Substitutions in a minibinder against the mini-circle protein

The target is the mini-circle protein from Mycobacteriales, possibly a single domain of it: MIDKELAAVLDANRTALIDSVARLTDVQSRSRLVPSLTTPIALVKHCAAAERVWFQRTVAGLAEAECDGYAAGDDRGWLVDPEQTLADVIAEYEAAADRSRHIAQGPDPADRFVHYRRGEVTFHWIGLHMIEELARHAGHADILVEQILAAPQ

The starting binder has 88 residues: GLEAVIEEAKDYQKALGDFIIEAGKDPETENAILEELQRLYLKLPKLIKKNEARVAEGGEDDEEFEEDLEKEFEEIKKLVAATAALIN

In silico complex, binder last:
């Protein structure tokens, strides 16, 4: 089981990401403010992929095709279906995060797992990495959302 | 057969994804063009998964499945080419 304090910090950052973007309309969530495909909705999709890669593929040992959504760490994780709503993408993220919480109950912190590109890591390290991942992207979302909400409609 | 067209679609999917990411680095590329390319791109994993399921159920030699996949894949490629032409 992941340490209680690490789990609480991870969940706080999961909540921070979603609360930040949930204030936006579908159109706002796709606003392109930087020279890349990074948008508020794409950040949520990217983080869902990270949840699946680290918990479903790495800890639970599911093959990529067995995961409940996109589960690779490459740049294609930023591509978002324009036909999905922000609510759809948030729901997919929340489902992935819930599954991560379930998977996280099994291993001990010293247990080792093999990531398909990074190699062998401990479960403790996975917890720290996910905090890092979510905190960075929640911060990115906060800044983008601030800019979006300050702009003339 | 069906499996060969699936592999062709997977190769195309990878190339299209890389193309969209590179186009997204140019701030002059219109959002509507990028969104349409993303819409078309994300049809490919659904198409591939559908046809992998057909293979898993023993349909790899079904000529109707193969023709169906080829038709959908060619339509996606046509729309991608038309949309990509708008970047210039």
């Amino acid at each position: 089981m992941i340490d209680k304090e690490l789990a609480a910090v991870l969940d706080a950052n999961r909540t921070a990401l979603i609360d930040s973007v949930a204030r936006l309309t579908d159109v706002q969530s796709r606003s392109r403010l930087v020279p890349s495909l990074t948008t508020p909705i794409a950040l949520v999709k990217h983080c869902a992929a990270a949840e699946r890669v680290w918990f479903q593929r790495t800890v639970a040992g599911l093959a990529e095709a067995e995961c409940d959504g996109y589960a690779a760490g490459d740049d294609r994780g930023w591509l978002v279906d324009p036909e999905q709503t922000l609510a759809d993408v948030i729901a997919e993220y929340e489902a992935a995060a819930d599954r991560s919480r379930h998977i996280a109950q099994g291993p001990d912190p010293a247990d080792r797992f093999v990531h398909y590109r990074r190699g062998e890591v401990t479960f403790h390290w996975i917890g720290l990495h996910m905090i890092e991942e979510l905190a960075r992207h929640a911060g990115h979302a906060d800044i983008l959302v601030e800019q979006i909400l300050a702009a003339p409609q | 057969g069906l499996e060969a067209v699936i592999e062709e679609a997977k190769d195309y999917q990878k190339a299209l994804g890389d193309f969209i990411i590179e186009a997204g680095k140019d701030p002059e590329t219109e959002n509507a063009i990028l969104e349409e390319l993303q819409r078309l791109y994300l049809k490919l994993p659904k198409l591939i998964k559908k046809n992998e399921a057909r293979v898993a159920e023993g349909g790899e030699d079904d000529e109707e499945f193969e023709e169906d996949l080829e038709k959908e894949f060619e339509e996606i490629k046509k729309l991608v080419a038309a949309t990509a032409a708008l970047i210039n």

The binder's first two helices and their connecting loop meet two stretches of the target. One is a loop containing Arg32 and Ser36, which offers hydrogen bonds. The other runs from Asp75 to Glu83, with nonpolar Leu79, Val80 and Pro82 among charged residues.

All structures and binding effects here are computed, and none has been measured. Each candidate carries substitutions in the binder and is compared with the parent, the best design so far.

What does Glu35Leu/Gln38Trp do to predicted affinity for the target?

Result: It lowers it sharply, and no reliable binding arrangement emerges. In the parent's second helix, Glu35 rests against the target's Pro82, while Gln38 lies on the target's Leu79 and hydrogen-bonds to the Val80 backbone. A bulky indole may be unable to reproduce that bond, though either substitution could be responsible.

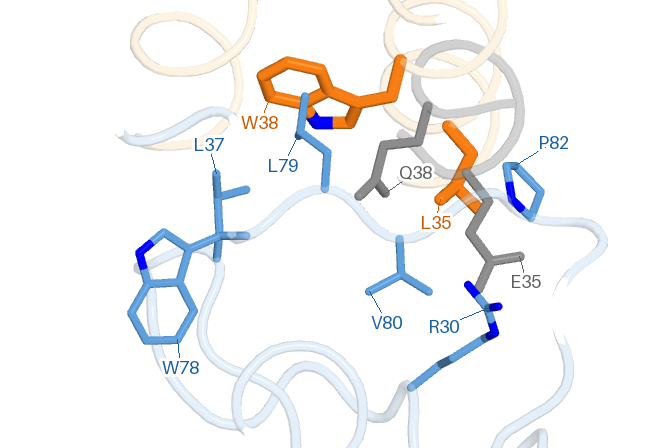
Glu35Leu/Gln38Trp near the target's Arg30, Leu79, Val80 and Pro82, with old side chains gray, new ones orange and target residues blue. Throughout, dashed lines are the polar contacts of just the one model drawn; the text follows the consensus of the predictions, so the two can differ.

If Glu30Asp/Arg39Tyr were the only difference from the parent, would predicted binding stay the same?

Result: No, it would decrease. The binder's loop residue Glu30 only grazes the target's Arg32, but Arg39 lies against the target's Pro82 and forms a salt bridge with Glu83. Neutral tyrosine cannot supply that charge, a plausible cost, although the candidate's placement is too uncertain to tell.

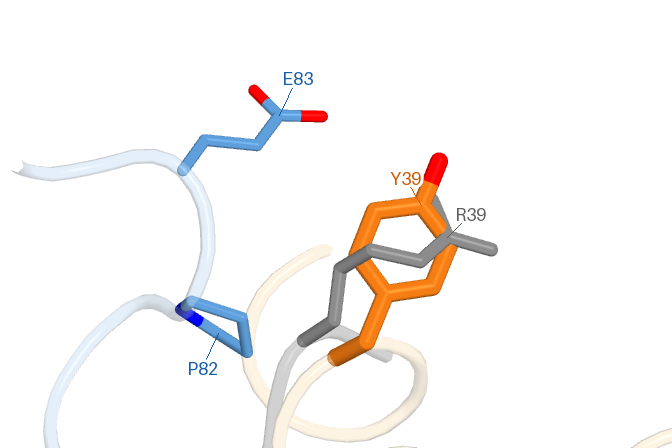
Arg39Tyr beside the target's Pro82 and Glu83.

How would Glu35Lys change the binder's modelled engagement with the target?

Result: It weakens engagement, leaving no dependable fit. The side chain that touched the target's Pro82 turns from negative to positive, and might be repelled by the target's nearby Arg30.

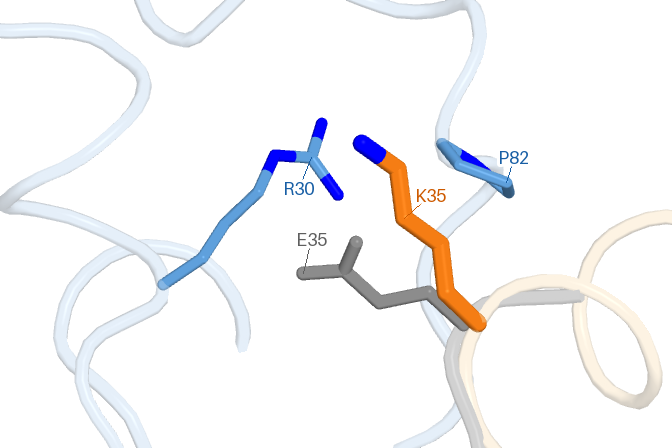
Glu35Lys with the target's Arg30 and Pro82.

Does Pro27Met reduce predicted affinity?

Result: No, affinity seems to increase, and this candidate becomes the parent. Pro27, in the binder's connecting loop, hardly reaches the target's Arg32 and Pro35. Methionine settles against both, as well as the target's Val34, suggesting that its long, flexible side chain covers nonpolar surface that proline left exposed.

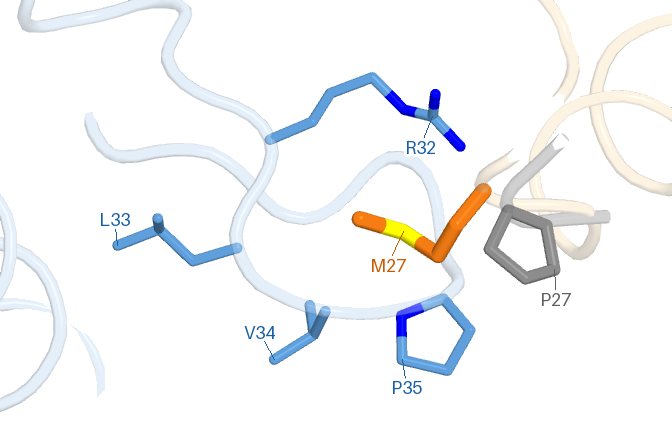
Pro27Met alongside the target's Arg32, Leu33, Val34 and Pro35.

What does Glu35Met do to predicted affinity?

Result: It lowers it greatly. The parent's Glu35 contacts the target's Pro82, and methionine would seem a reasonable partner for a proline ring. Yet no convincing complex is found, and the contacts do not explain why.

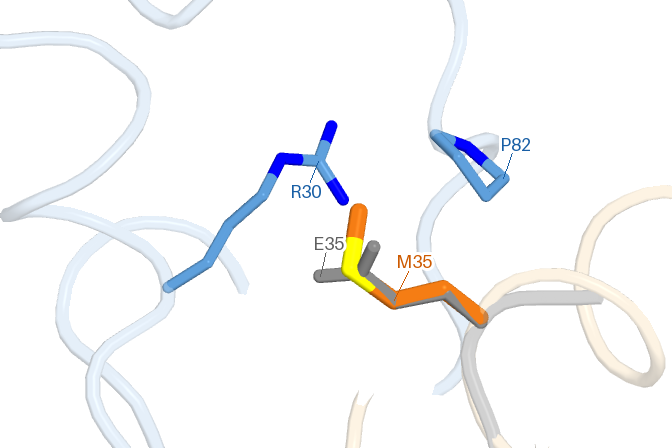
Glu35Met near the target's Arg30 and Pro82.

With Lys25Arg/Tyr41Phe as the only difference, would computed binding stay the same?

Result: No, it would decrease. Position 25, ending the first helix, remains marginal, brushing the target's Pro35 but no longer Ser36. Phe41 keeps tyrosine's packing against the target's Arg76 and Leu79. However, the backbone hydrogen bond between the binder's Gly24 and the target's Ser36 disappears, so even conservative substitutions may shift how the binder sits.

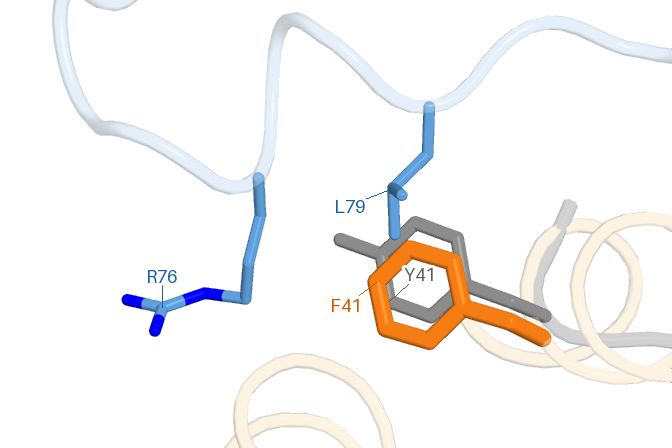
Tyr41Phe against the target's Arg76 and Leu79.

How would Lys25Ile/Leu34Pro change predicted engagement?

Result: It weakens engagement severely, with no trustworthy placement. The parent's Lys25 scarcely meets the target, whereas Leu34 presses against the target's Arg32. Proline lacks a backbone amide hydrogen and may distort the second helix, though its effect cannot be separated from that of Ile25.

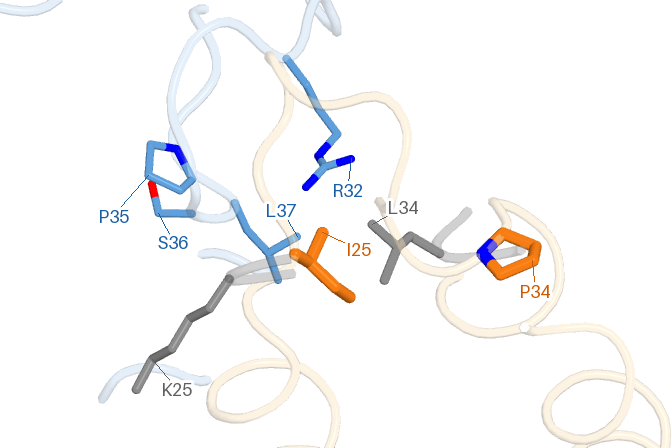
Lys25Ile/Leu34Pro, overlaid on the parent's pose, with the target's Arg32, Pro35, Ser36 and Leu37.

Does Arg39Lys reduce computed affinity?

Result: Yes, affinity seems to decrease, and the binder's position becomes uncertain. In this parent, Arg39 lies along the target's Pro82 and Glu83. Lysine preserves the charge, so arginine's reach and broad, flat tip may matter, and tyrosine would not have matched that shape either.

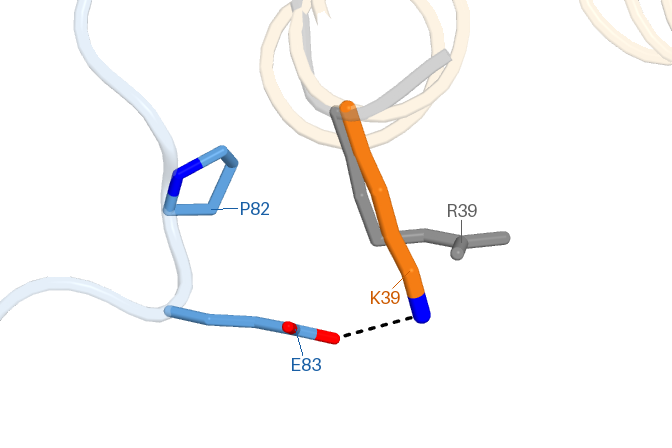
Arg39Lys next to the target's Pro82 and Glu83.

What does Ile21Tyr do to modelled affinity?

Result: It lowers it. Ile21, in the first helix, sits against the target's Asp75 and Arg76. Tyrosine keeps Asp75 but exchanges Arg76 for Trp78, and the binder's Gly24 loses its backbone bond to the target's Ser36. The larger ring may nudge the helix out of place.

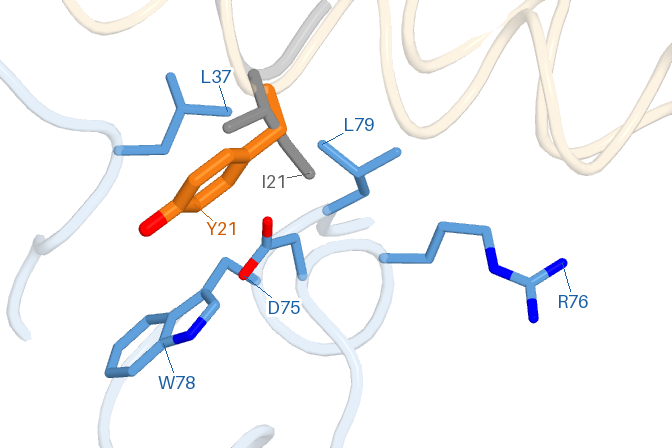
Ile21Tyr among the target's Leu37, Asp75, Arg76, Trp78 and Leu79.

Would predicted binding hold steady if only Ile20Gly/Gln38Arg were introduced?

Result: No, it would fall steeply, without a credible bound arrangement. Both original residues cover the target's Leu79. Glycine removes one side chain and tends to destabilize helices, while arginine may be too long to repeat Gln38's bond to the target's Val80 backbone. Either could account for the loss.

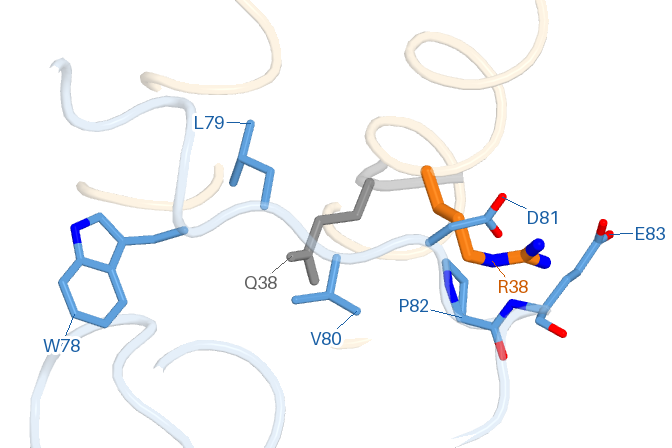
Gln38Arg, overlaid on the parent's pose, beside the target's stretch from Trp78 to Glu83.

How would Leu34Phe change computed engagement?

Result: It weakens engagement drastically, and no reliable fit is found. Leu34 lies against the target's Arg32, which also hydrogen-bonds to the binder's loop. A rigid ring may crowd this junction. Together with the proline candidate, this suggests that leucine's particular shape suits the spot.

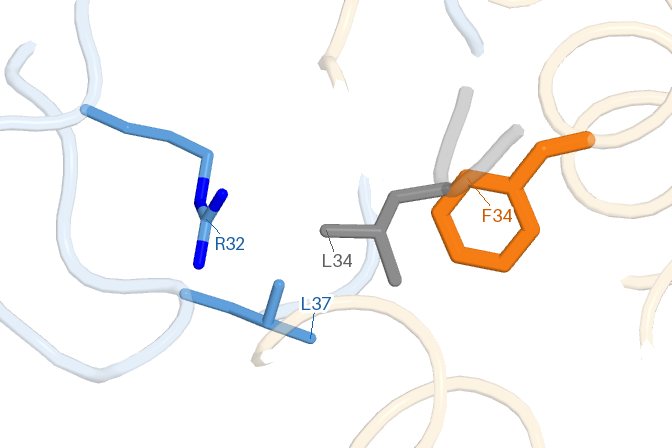
Leu34Phe, overlaid on the parent's pose, with the target's Arg32 and Leu37.

Does Glu35Pro reduce predicted affinity?

Result: Yes, it seems to fall a long way, and the complex is poorly defined. Proline replaces the side chain touching the target's Pro82 and probably strains the helix. Helix-friendly residues have also fared badly here, so losing glutamate may itself be costly in this parent.

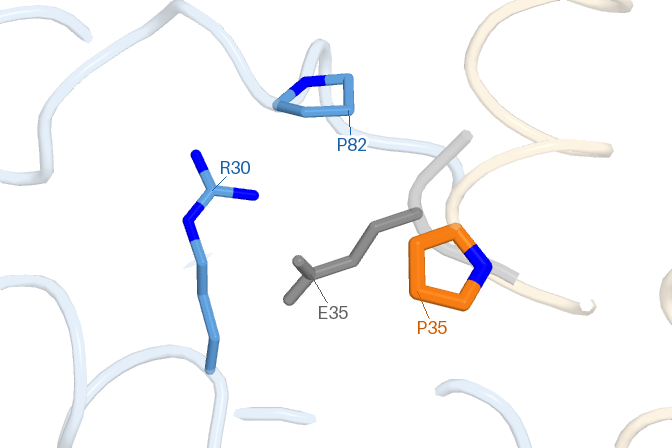
Glu35Pro by the target's Arg30 and Pro82.

What does Leu42Phe/Asn88Gln do to predicted affinity?

Result: It raises it greatly, and both substitutions enter the new parent. Leu42, in the second helix, touches the target's Val80 and Asp81, and phenylalanine extends that coverage to Leu79. Position 88 has no steady target contact before or after, so the ring is the likelier cause, although it is not tested alone.

The surrounding interface shifts too. The binder's Lys14 now touches the target's Arg76, and Asp18 forms a salt bridge with it. The binder's Gln38 reaches the target's Pro82 as Glu35 slips away from it, and Arg39 leaves the target's Glu83.

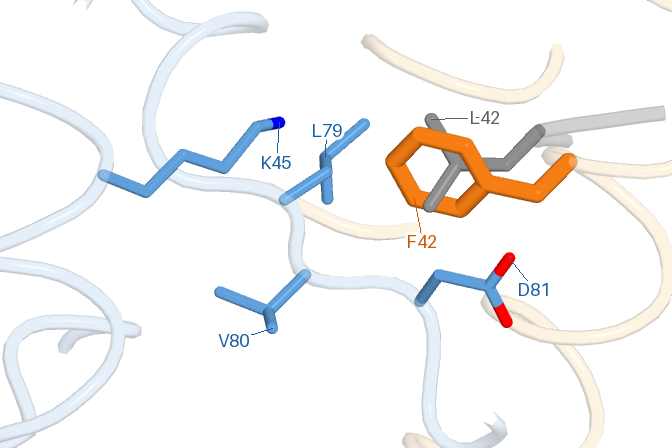
Leu42Phe with the target's Lys45, Leu79, Val80 and Asp81.

If Glu35Met/Ala85Lys were the only difference from this parent, would modelled binding stay the same?

Result: No, it would increase, and the pair is carried forward. Glu35 now only skims the target's Arg30 and Pro82, whereas methionine lies against Arg30. Position 85, in the third helix, makes no lasting target contact either way. The binder's Ile20 and Ile21 gain the target's Leu37, and Lys46 regains its starting salt bridge with the target's Asp81, while Met27 loses the target's Arg32.

Glu35Met alone was strongly unfavorable earlier. The shifted interface may now accommodate it, or Lys85 may help indirectly, and this candidate cannot distinguish the two.

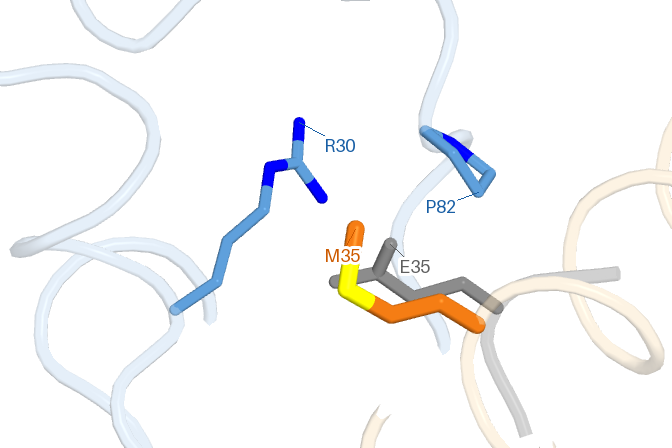
Glu35Met shown with the target's Arg30 and Pro82.

How would Phe42Trp/Lys46Tyr change predicted engagement?

Result: It weakens engagement, so the parent stays. Tryptophan retains the target's Leu79 and Asp81, trades Val80 for Lys45, and hydrogen-bonds to the Leu79 backbone. Tyr46, however, gives up lysine's salt bridges with the target's Asp81 and Glu83 and finds no steady partner. The lost charge may outweigh anything tryptophan adds, but neither substitution is isolated.

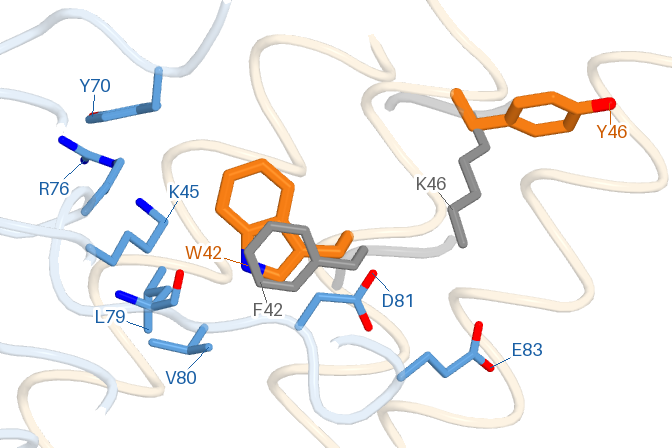
Phe42Trp/Lys46Tyr near the target's Lys45, Leu79, Val80, Asp81 and Glu83.

The best design overall carries Pro27Met/Glu35Met/Leu42Phe/Ala85Lys/Asn88Gln. It is predicted to bind far better than the starting binder, with a confidently modelled interface: GLEAVIEEAKDYQKALGDFIIEAGKDMETENAILMELQRLYFKLPKLIKKNEARVAEGGEDDEEFEEDLEKEFEEIKKLVAATAKLIQ

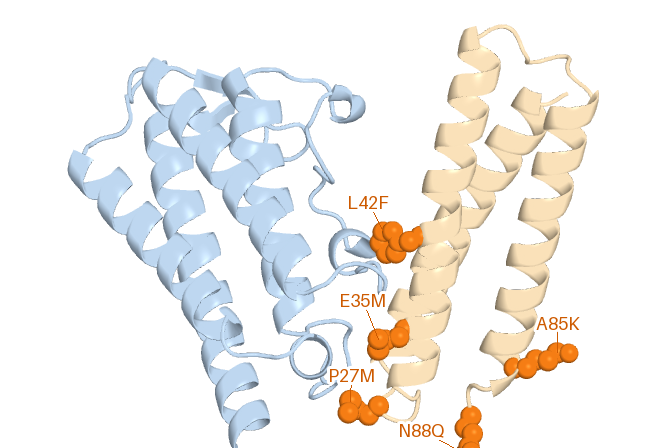
The final complex, with the target pale blue, the binder pale orange and side chains that differ from the start as orange spheres.

The predictions favor a binder that covers the target's Leu79 and its neighbors with Ile20, Ile21 and aromatic rings at 41 and 42, while Gln38 hydrogen-bonds to the target's Val80 backbone. Along the target's Arg30 to Ser36 loop, they favor flexible, nonpolar Met27, compact Leu34 and hydrogen bonds from Asn31 and the binder's backbone, including Gly24. Met35 is favored only in the company of the later substitutions. At the edges, the preferred design pairs Asp18 with the target's Arg76 and Lys46 with its Asp81 and Glu83, and keeps Arg39 against its Pro82.

The predictions argue against aromatic bulk at 21 or 34, proline within the second helix, and lysine at 35 or 39. Replacing Ile20, Gln38, Tyr41 or Lys46 also looks risky, though that evidence comes only from paired substitutions.